# Side-chain swaps in a minibinder against a DUF1934 protein

The target was a DUF1934 domain-containing protein from Oscillospiraceae.

Target sequence: MNCLITIHDMHLTDGRPERSEMITNAYIEGSAGHYTVRYNEPSDEMKGCRTCISVTGGCCVEITREGAYNTVMKIEKGRRNICCYSTPVGNFMMGISGYMVASEFKAGRLIKLEFAYELDAEGTLLSKNRIRITAEKNIL

Starting minibinder: MKDEEEGFYSYRLYDENGELLIELSIMKVKGKKPVVDPFANKDVVDPEEFKKMYKGSNSLQISVEEAIEIAKKYLPSAFKVEEV

Predicted complex (target, then binder):
């Protein structure tokens, strides 16, 4: 099911907030118990990457990016998961500590997905992050 | 609300039937007013009423308490407030 999504990205690093917004076409399928959001990364930084966001039970988010940059991130409330970022300049191991996942999926349509996590390197906090994804209601 | 460090928080307002009315997404930065990004469930909240609540703004520097009180003022069906 193709629709237009808005991705609100918020990063808090050393008390400095950064905010970005991207609008892109995505393919959404599944149910409230398990759904996926697939799209091509539109930013110049992530150009050529495909992203799949998988949400299970409304509480576990797994993000897979493939292309010039490859990663698998798992965000689970109350758990720290290890993520390896594969980039052209090297591989980086980081901890992903999820602390919020809020999913609203009704009648085959994504209303809002929002999740938050802390990113660390060897236990040293790098940033706090929140991602919000909203989908356009299809009126056709 | 306990000791709140820098980070992201969220409050949800529901009606009597358990339908989400609005969600207030909060960014807290030490030594600054929180930033509140309100989101309305368009299935149950009139977009024109939502614009009135926060003067058409999608991001505001106000206290969490003020943001909740504004929402309750404009949404008399608000029944439950929940921190996520």
């Amino acid at each position: 099911m193709n629709c237009l999504i808005t991705i609100h990205d918020m990063h808090l690093t050393d008390g400095r907030p950064e905010r970005s917004e991207m609008i892109t076409n995505a393919y959404i399928e599944g149910s409230a118990g398990h759904y996926t959001v697939r799209y091509n990364e539109p930013s110049d930084e992530m150009k050529g990457c495909r992203t799949c966001i998988s949400v299970t039970g409304g509480c576990c988010v797994e993000i897979t990016r493939e292309g010039a940059y490859n990663t698998v991130m798992k965000i689970e409330k109350g758990r720290r998961n290890i993520c390896c970022y594969s980039t052209p300049v090297g591989n980086f191991m980081m901890g992903i500590s999820g602390y919020m996942v809020a999913s609203e999926f009704k009648a085959g349509r994504l209303i809002k997905l929002e999740f938050a996590y802390e990113l660390d390197a060897e236990g040293t906090l790098l940033s706090k992050n929140r991602i919000r994804i909203t989908a356009e209601k299809n009126i056709l | 609300m306990k000791d709140e460090e820098e980070g992201f928080y969220s409050y949800r307002l529901y009606d009597e039937n358990g339908e989400l009315l609005i969600e207030l997404s909060i960014m807290k930065v030490k030594g600054k007013k929180p930033v509140v990004d309100p989101f309305a469930n368009k299935d149950v909240v009139d977009p024109e009423e939502f614009k009135k609540m926060y003067k058409g703004s999608n991001s505001l520097q106000i206290s969490v308490e003020e943001a909740i009180e504004i929402a309750k003022k404009y949404l008399p069906s608000a029944f439950k407030v929940e921190e996520v």

Each variant's structure and change in binding came from a model's prediction, not from measurement.

## The binder's strands and the target's sheet

Round 1 paired the swaps R12K and M53L, and the variant came out far behind the starting design in the prediction. Arg12, on the binder's first strand, had rested against the target's Ala102 and formed a salt bridge with its Glu104, while Met53, in the binder's first helix, had no consistent contact with the target. Lysine keeps arginine's charge but loses its broad, flat tip. The variant could not be placed reliably, and either swap may have been responsible. The starting design remained the reference, the best design so far.

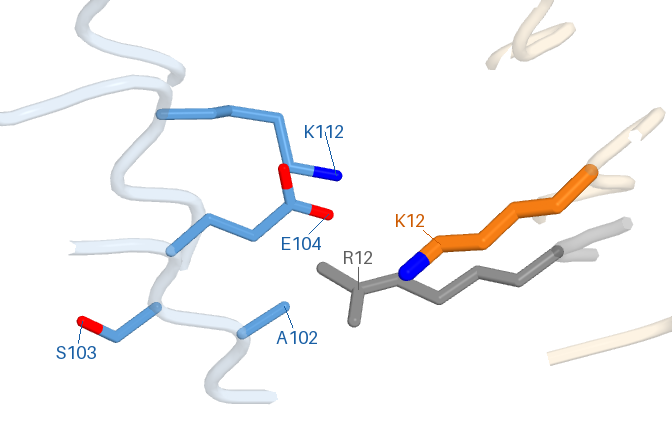
R12K near target Ala102, Ser103, Glu104 and Lys112, with the old side chain in gray, the new one in orange and target residues in blue. The close-ups each come from a single predicted structure, whose polar contacts are dashed; the text follows the consensus of the predictions, so the two can differ.

With F8M and I26E in round 2, the modelled interaction got much weaker. Phe8, on the binder's first strand, had nestled among the target's Met10, Leu12, Ala116, Lys128, Asn129 and Arg130, with a backbone hydrogen bond to Tyr99. Ile26, on the binder's second strand, had only grazed target Arg130. The pair removed an aromatic ring and added a charge, and these effects could not be separated. No dependable binding arrangement emerged, and both swaps were dropped.

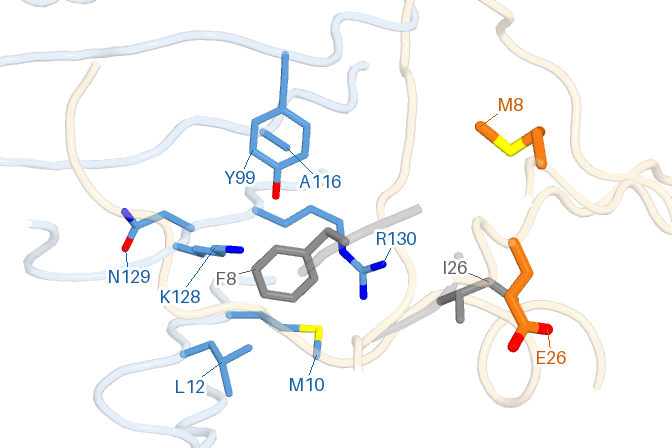
F8M and I26E laid onto the earlier design's pose, with target Met10, Leu12, Tyr99, Ala116 and Arg130.

Round 3 combined F8Y with D37I and came out behind the reference in the prediction. Tyrosine added a hydroxyl to the ring at binder position 8. Isoleucine removed the charge of Asp37, which had reached from the binder's third strand to form salt bridges with target Arg19 and Arg130, alongside a backbone hydrogen bond to Arg132. Either change could have been costly, and the variant's placement was too uncertain to tell which. Neither was kept.

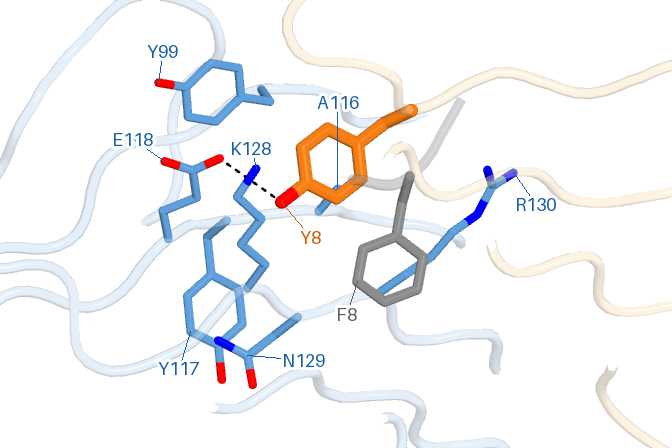
F8Y among target Tyr99, Ala116, Glu118, Lys128 and Arg130.

In round 4, I26N alone made the modelled interaction far weaker and was set aside. The binder no longer had a well-defined position on the target, which the faint contact between its Ile26 and target Arg130 did little to explain. Isoleucine suits strands and nonpolar packing, so it may have supported the binder's own fold. That inference would also fit the polar glutamate tried here in round 2.

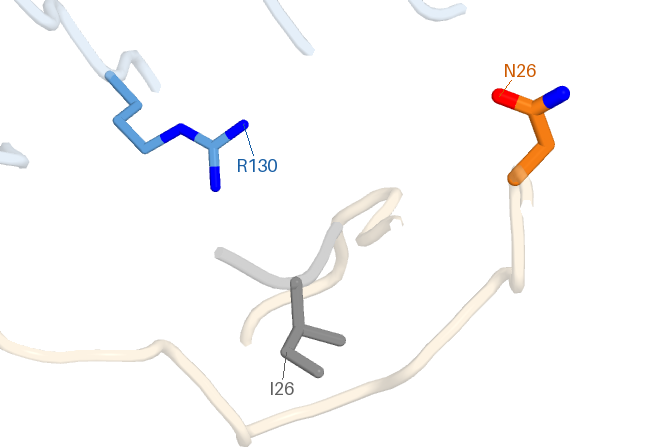
I26N laid onto the earlier design's pose, beside target Arg130.

Round 5 tried F8V, which fell far behind in the prediction and left the reference unchanged. Valine is hydrophobic but much shorter than phenylalanine, and it probably could not span the space between target Met10, Leu12 and Ala116 and the stretch from Lys128 to Arg130. No trustworthy new contacts could be read, but a change at binder position 8 had now caused a large loss by itself.

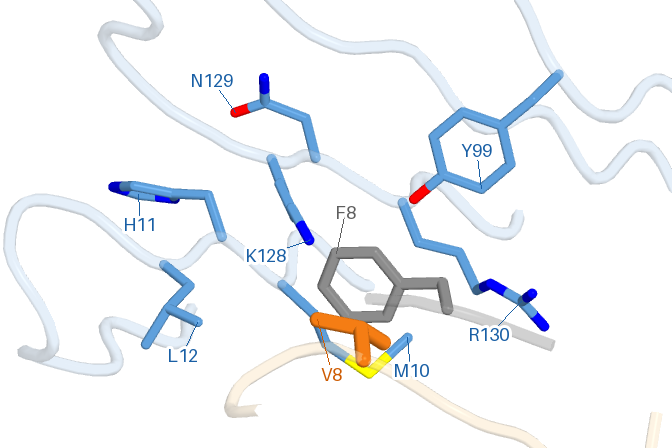
F8V with target Met10, Leu12, Tyr99, Lys128 and Arg130.

## The N-terminal loop and the patch around target Lys128

The swap in round 6 was E5K, and the modelled interaction got stronger. Binder position 5 lay in the loop before the first strand, where glutamate and lysine alike only brushed target Lys128. Elsewhere, binder Asp37 gained packing against target Arg132, and binder Ser59 lost a hydrogen bond to target Arg19. These contacts offered no clear explanation, though a positive charge may have eased repulsion within the binder's acidic loop. The E5K variant became the reference.

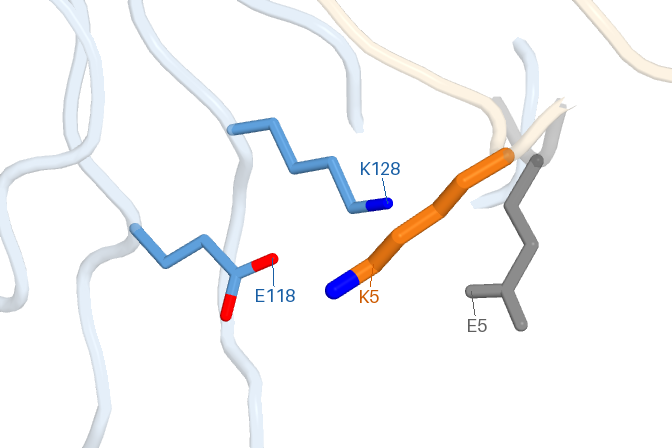
E5K near target Glu118 and Lys128.

Round 7 added F8I to this new reference and came out far behind it in the prediction. Isoleucine is larger than valine, but it also branches close to the backbone and lacks a flat face. It probably could not reproduce the ring's fit against target Met10, Leu12 and Ala116. The complex was left poorly defined, and Phe8 stayed.

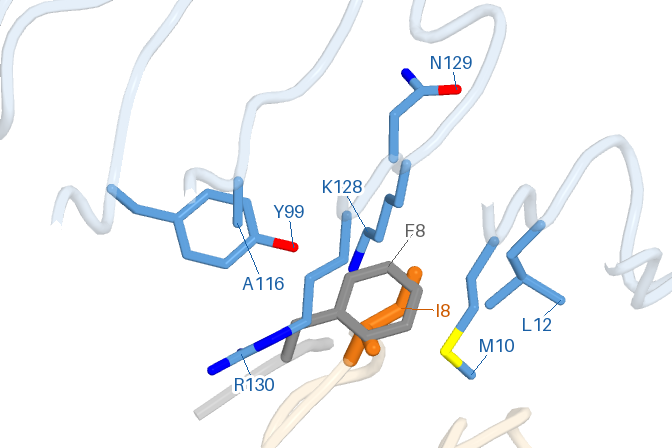
F8I among target Met10, Leu12, Tyr99, Ala116 and Arg130.

F8W followed in round 8, and the modelled interaction weakened sharply. Tryptophan preserved aromatic character at binder position 8, yet the variant found no convincing seat on the target and was discarded. Its double ring may have been too bulky for the space Phe8 occupied between target Ala116 and Arg130, which suggested that shape mattered as well as chemistry.

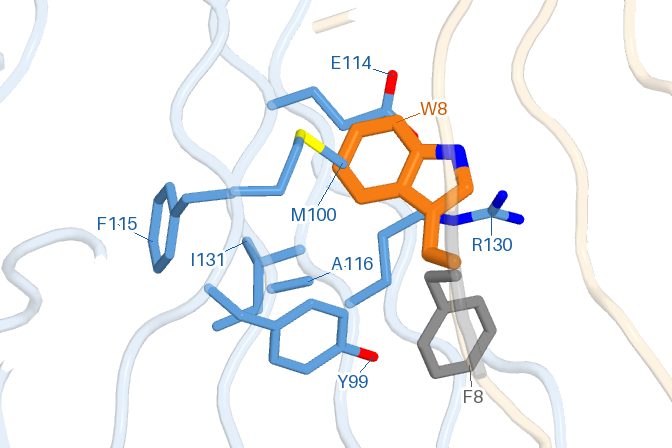
F8W laid onto the earlier design's pose, with target Tyr99, Met100, Glu114, Ala116 and Arg130.

In round 9, E6W landed far behind the reference in the prediction. The binder's loop residue Glu6 had made a backbone hydrogen bond to target Lys128. Such a bond does not require a particular side chain, but a bulky tryptophan could have shifted the loop, and the swap also removed a negative charge near that lysine. With the binder's placement unresolved, both ideas remained conjecture. Glu6 was retained.

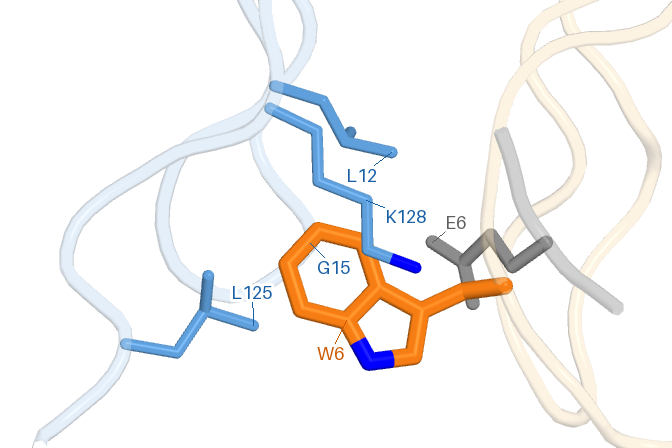
E6W near target Leu12, Gly15, Leu125 and Lys128.

## The strands facing target Met10, Met100 and Glu114

Round 10 brought F8M together with M27A, giving a much weaker modelled interaction. Met27, on the binder's second strand, had lain against target Met10 and Pro17, and binder Phe8 had also touched Met10. A flexible chain in place of the ring and a methyl group in place of Met27 plausibly thinned the same hydrophobic patch. The variant had no reliable docking position, and the loss could not be assigned to either swap. Both were dropped.

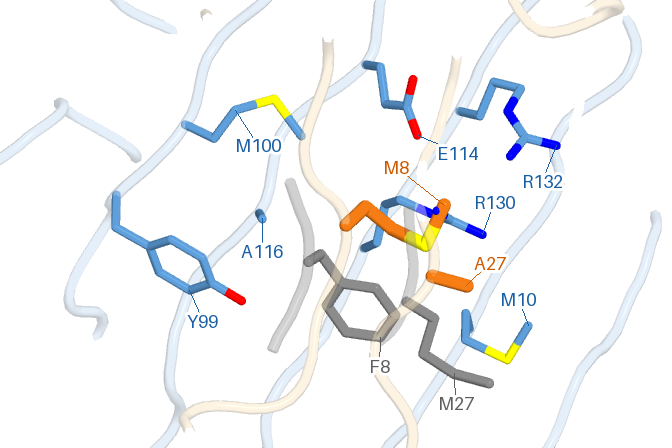
F8M and M27A laid onto the earlier design's pose, with target Met10, Tyr99, Met100, Ala116 and Arg130.

Round 11 paired S10N with D15N and came out ahead in the prediction. On the binder's first strand, Asn10 kept the contact that serine had made with target Met100 and added a hydrogen bond to target Glu114, probably helped by its longer reach. Binder position 15, in a loop, had no lasting target contact before or after. The new hydrogen bond was an attractive explanation, but neither swap was tested alone.

Other contacts shifted too. Binder Phe39 gained packing against target Arg132, and binder Arg12 lost its contacts with target Ala102 and Glu104. The target's Lys106 traded its salt bridge with binder Glu19 for one with Asp43. Both swaps joined E5K in the reference.

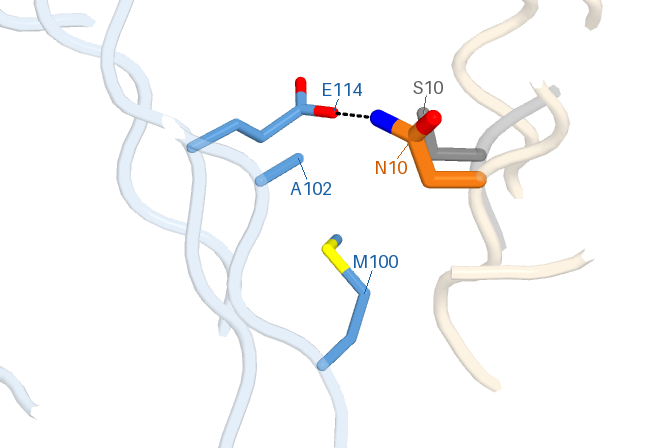
S10N beside target Met100, Ala102 and Glu114.

With F8L in round 12, the modelled interaction became far weaker than that of the updated reference. Leucine branches at the same carbon as phenylalanine, so branching near the backbone could not explain all the losses at binder position 8. More likely, the patch around target Met10, Leu12 and Ala116 favored the reach and flatness of a phenyl ring. The variant's position was uncertain, and the swap was not kept.

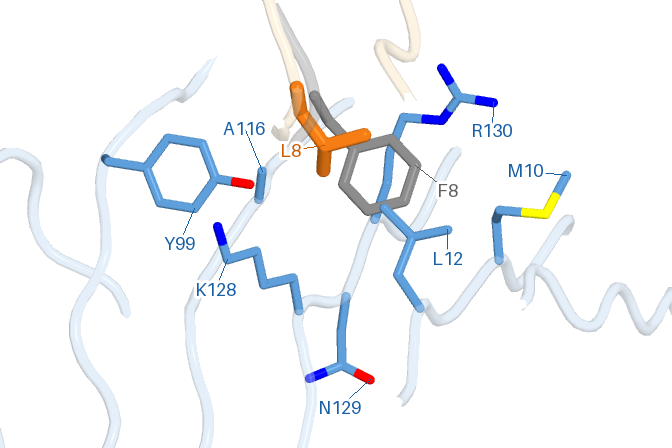
F8L laid onto the earlier design's pose, among target Met10, Leu12, Tyr99, Ala116 and Arg130.

Round 13 returned to F8I, now alongside Asn10 and Asn15, and it again trailed far behind in the prediction. As in round 7, no well-defined complex emerged. Whatever the reference had gained in round 11 apparently could not make up for the packing of binder Phe8, which stayed in place.

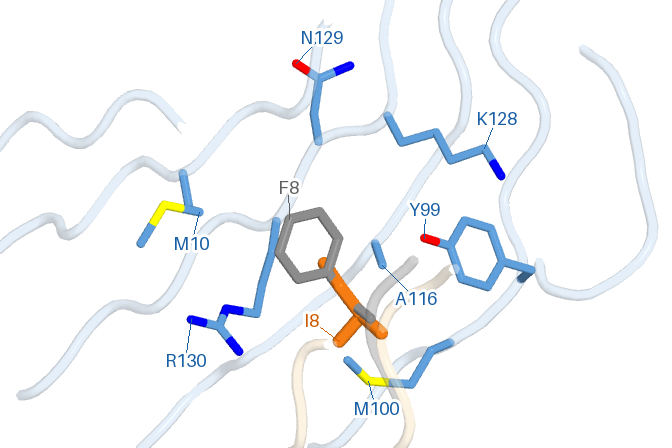
F8I laid onto the earlier design's pose, with target Met10, Tyr99, Met100, Ala116 and Arg130.

## The third strand and the target's arginines

Round 14 made the swap D37N, and the modelled interaction got much weaker. In the reference, binder Asp37 formed a salt bridge with target Arg132. Asparagine, similar in size but neutral, lost that bridge and made only glancing contact with target Arg130. Binder Val29 also lost its packing against target Gly15. Because the shape changed so little, the result pointed to a need for negative charge beside these arginines. Asp37 was retained.

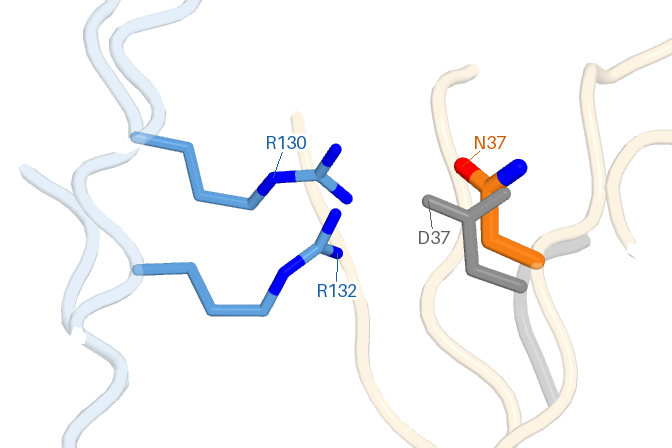
D37N beside target Arg130 and Arg132.

F8H and D37E, tried together in round 15, put the variant far behind in the prediction. Histidine offered a smaller, more polar ring to the patch that binder Phe8 had covered. Glutamate kept the charge that had paired with target Arg132 but held it one carbon farther out. No credible placement was found, and since changes at position 8 alone had caused large losses, the effect of glutamate at 37 remained unknown. The reference stood.

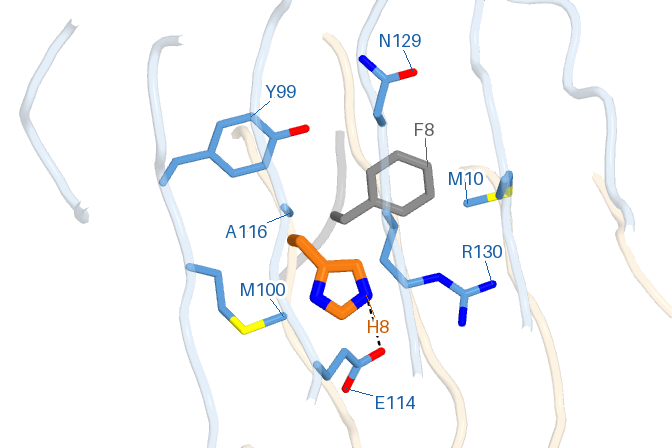
F8H among target Met10, Tyr99, Met100, Ala116 and Arg130.

## The binder's C-terminal edge

In round 16, E83K left the modelled interaction far weaker and was not carried forward. Neither glutamate nor lysine at this position on the binder's fourth strand made regular contact with the target. Binder Arg12 even regained its packing against target Ala102 and its salt bridge with Glu104, and binder Ser25 gained a hydrogen bond to target Lys112. The contacts did not explain the loss, a reminder that added contacts need not mean a better prediction.

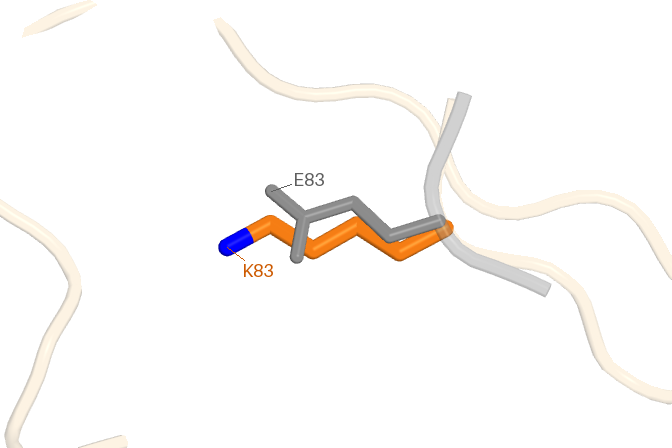
E83K, with no target residue close enough to be drawn.

Round 17 tried A78I, which came out ahead in the prediction and was kept. Binder position 78 sat in a loop, without a persistent target contact as either alanine or isoleucine. The binder's terminal Val84, however, gained packing against target Met100. The larger hydrophobic side chain may have steadied the end of the chain, an indirect effect that the contacts could only suggest.

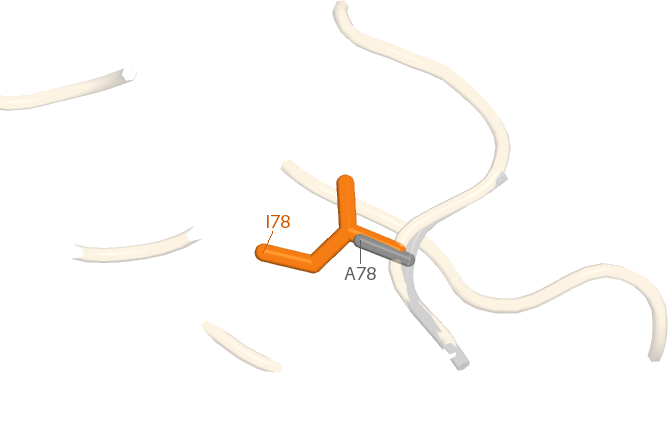
A78I, with no target residue near enough to be shown.

## The whole interface

The best design overall carried E5K, S10N, D15N and A78I. It came out far ahead of the starting design in the prediction, and its interface was modelled with confidence.

Final minibinder: MKDEKEGFYNYRLYNENGELLIELSIMKVKGKKPVVDPFANKDVVDPEEFKKMYKGSNSLQISVEEAIEIAKKYLPSIFKVEEV

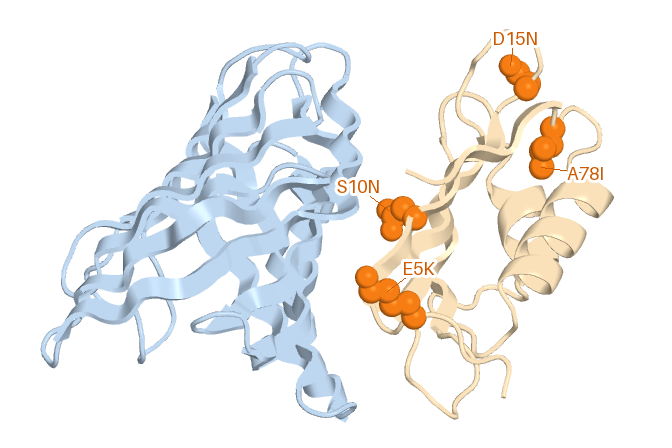
The whole final complex, with the target in pale blue, the binder in pale orange and the side chains changed by E5K, S10N, D15N and A78I as orange spheres.

The predictions favored, above all, phenylalanine at binder position 8, set against target Met10, Leu12, Ala116 and Lys128 to Arg130, with binder Met27 covering the adjoining hydrophobic surface. They also favored a negatively charged aspartate at position 37, facing target Arg130 and Arg132. In the best design, the binder's polar Asn10 and Ser25 hydrogen-bonded to target Glu114, its acidic Glu23 and Asp43 paired with target Lys112 and Lys106, and its Phe39 and Val84 added packing, although none of these was tested alone. Away from the main contacts, lysine was preferred at binder position 5 and isoleucine at 78, while asparagines at 10 and 15 were favored as a pair.

The changes to avoid, by these predictions, were aliphatic or oversized side chains at binder position 8, loss of the charge at 37, tryptophan at 6, a polar residue at 26 and lysine at 83. The last two positions made little or no contact with the target, so preserving the modelled interaction appeared to depend on the residues supporting the interface as well as on those within it.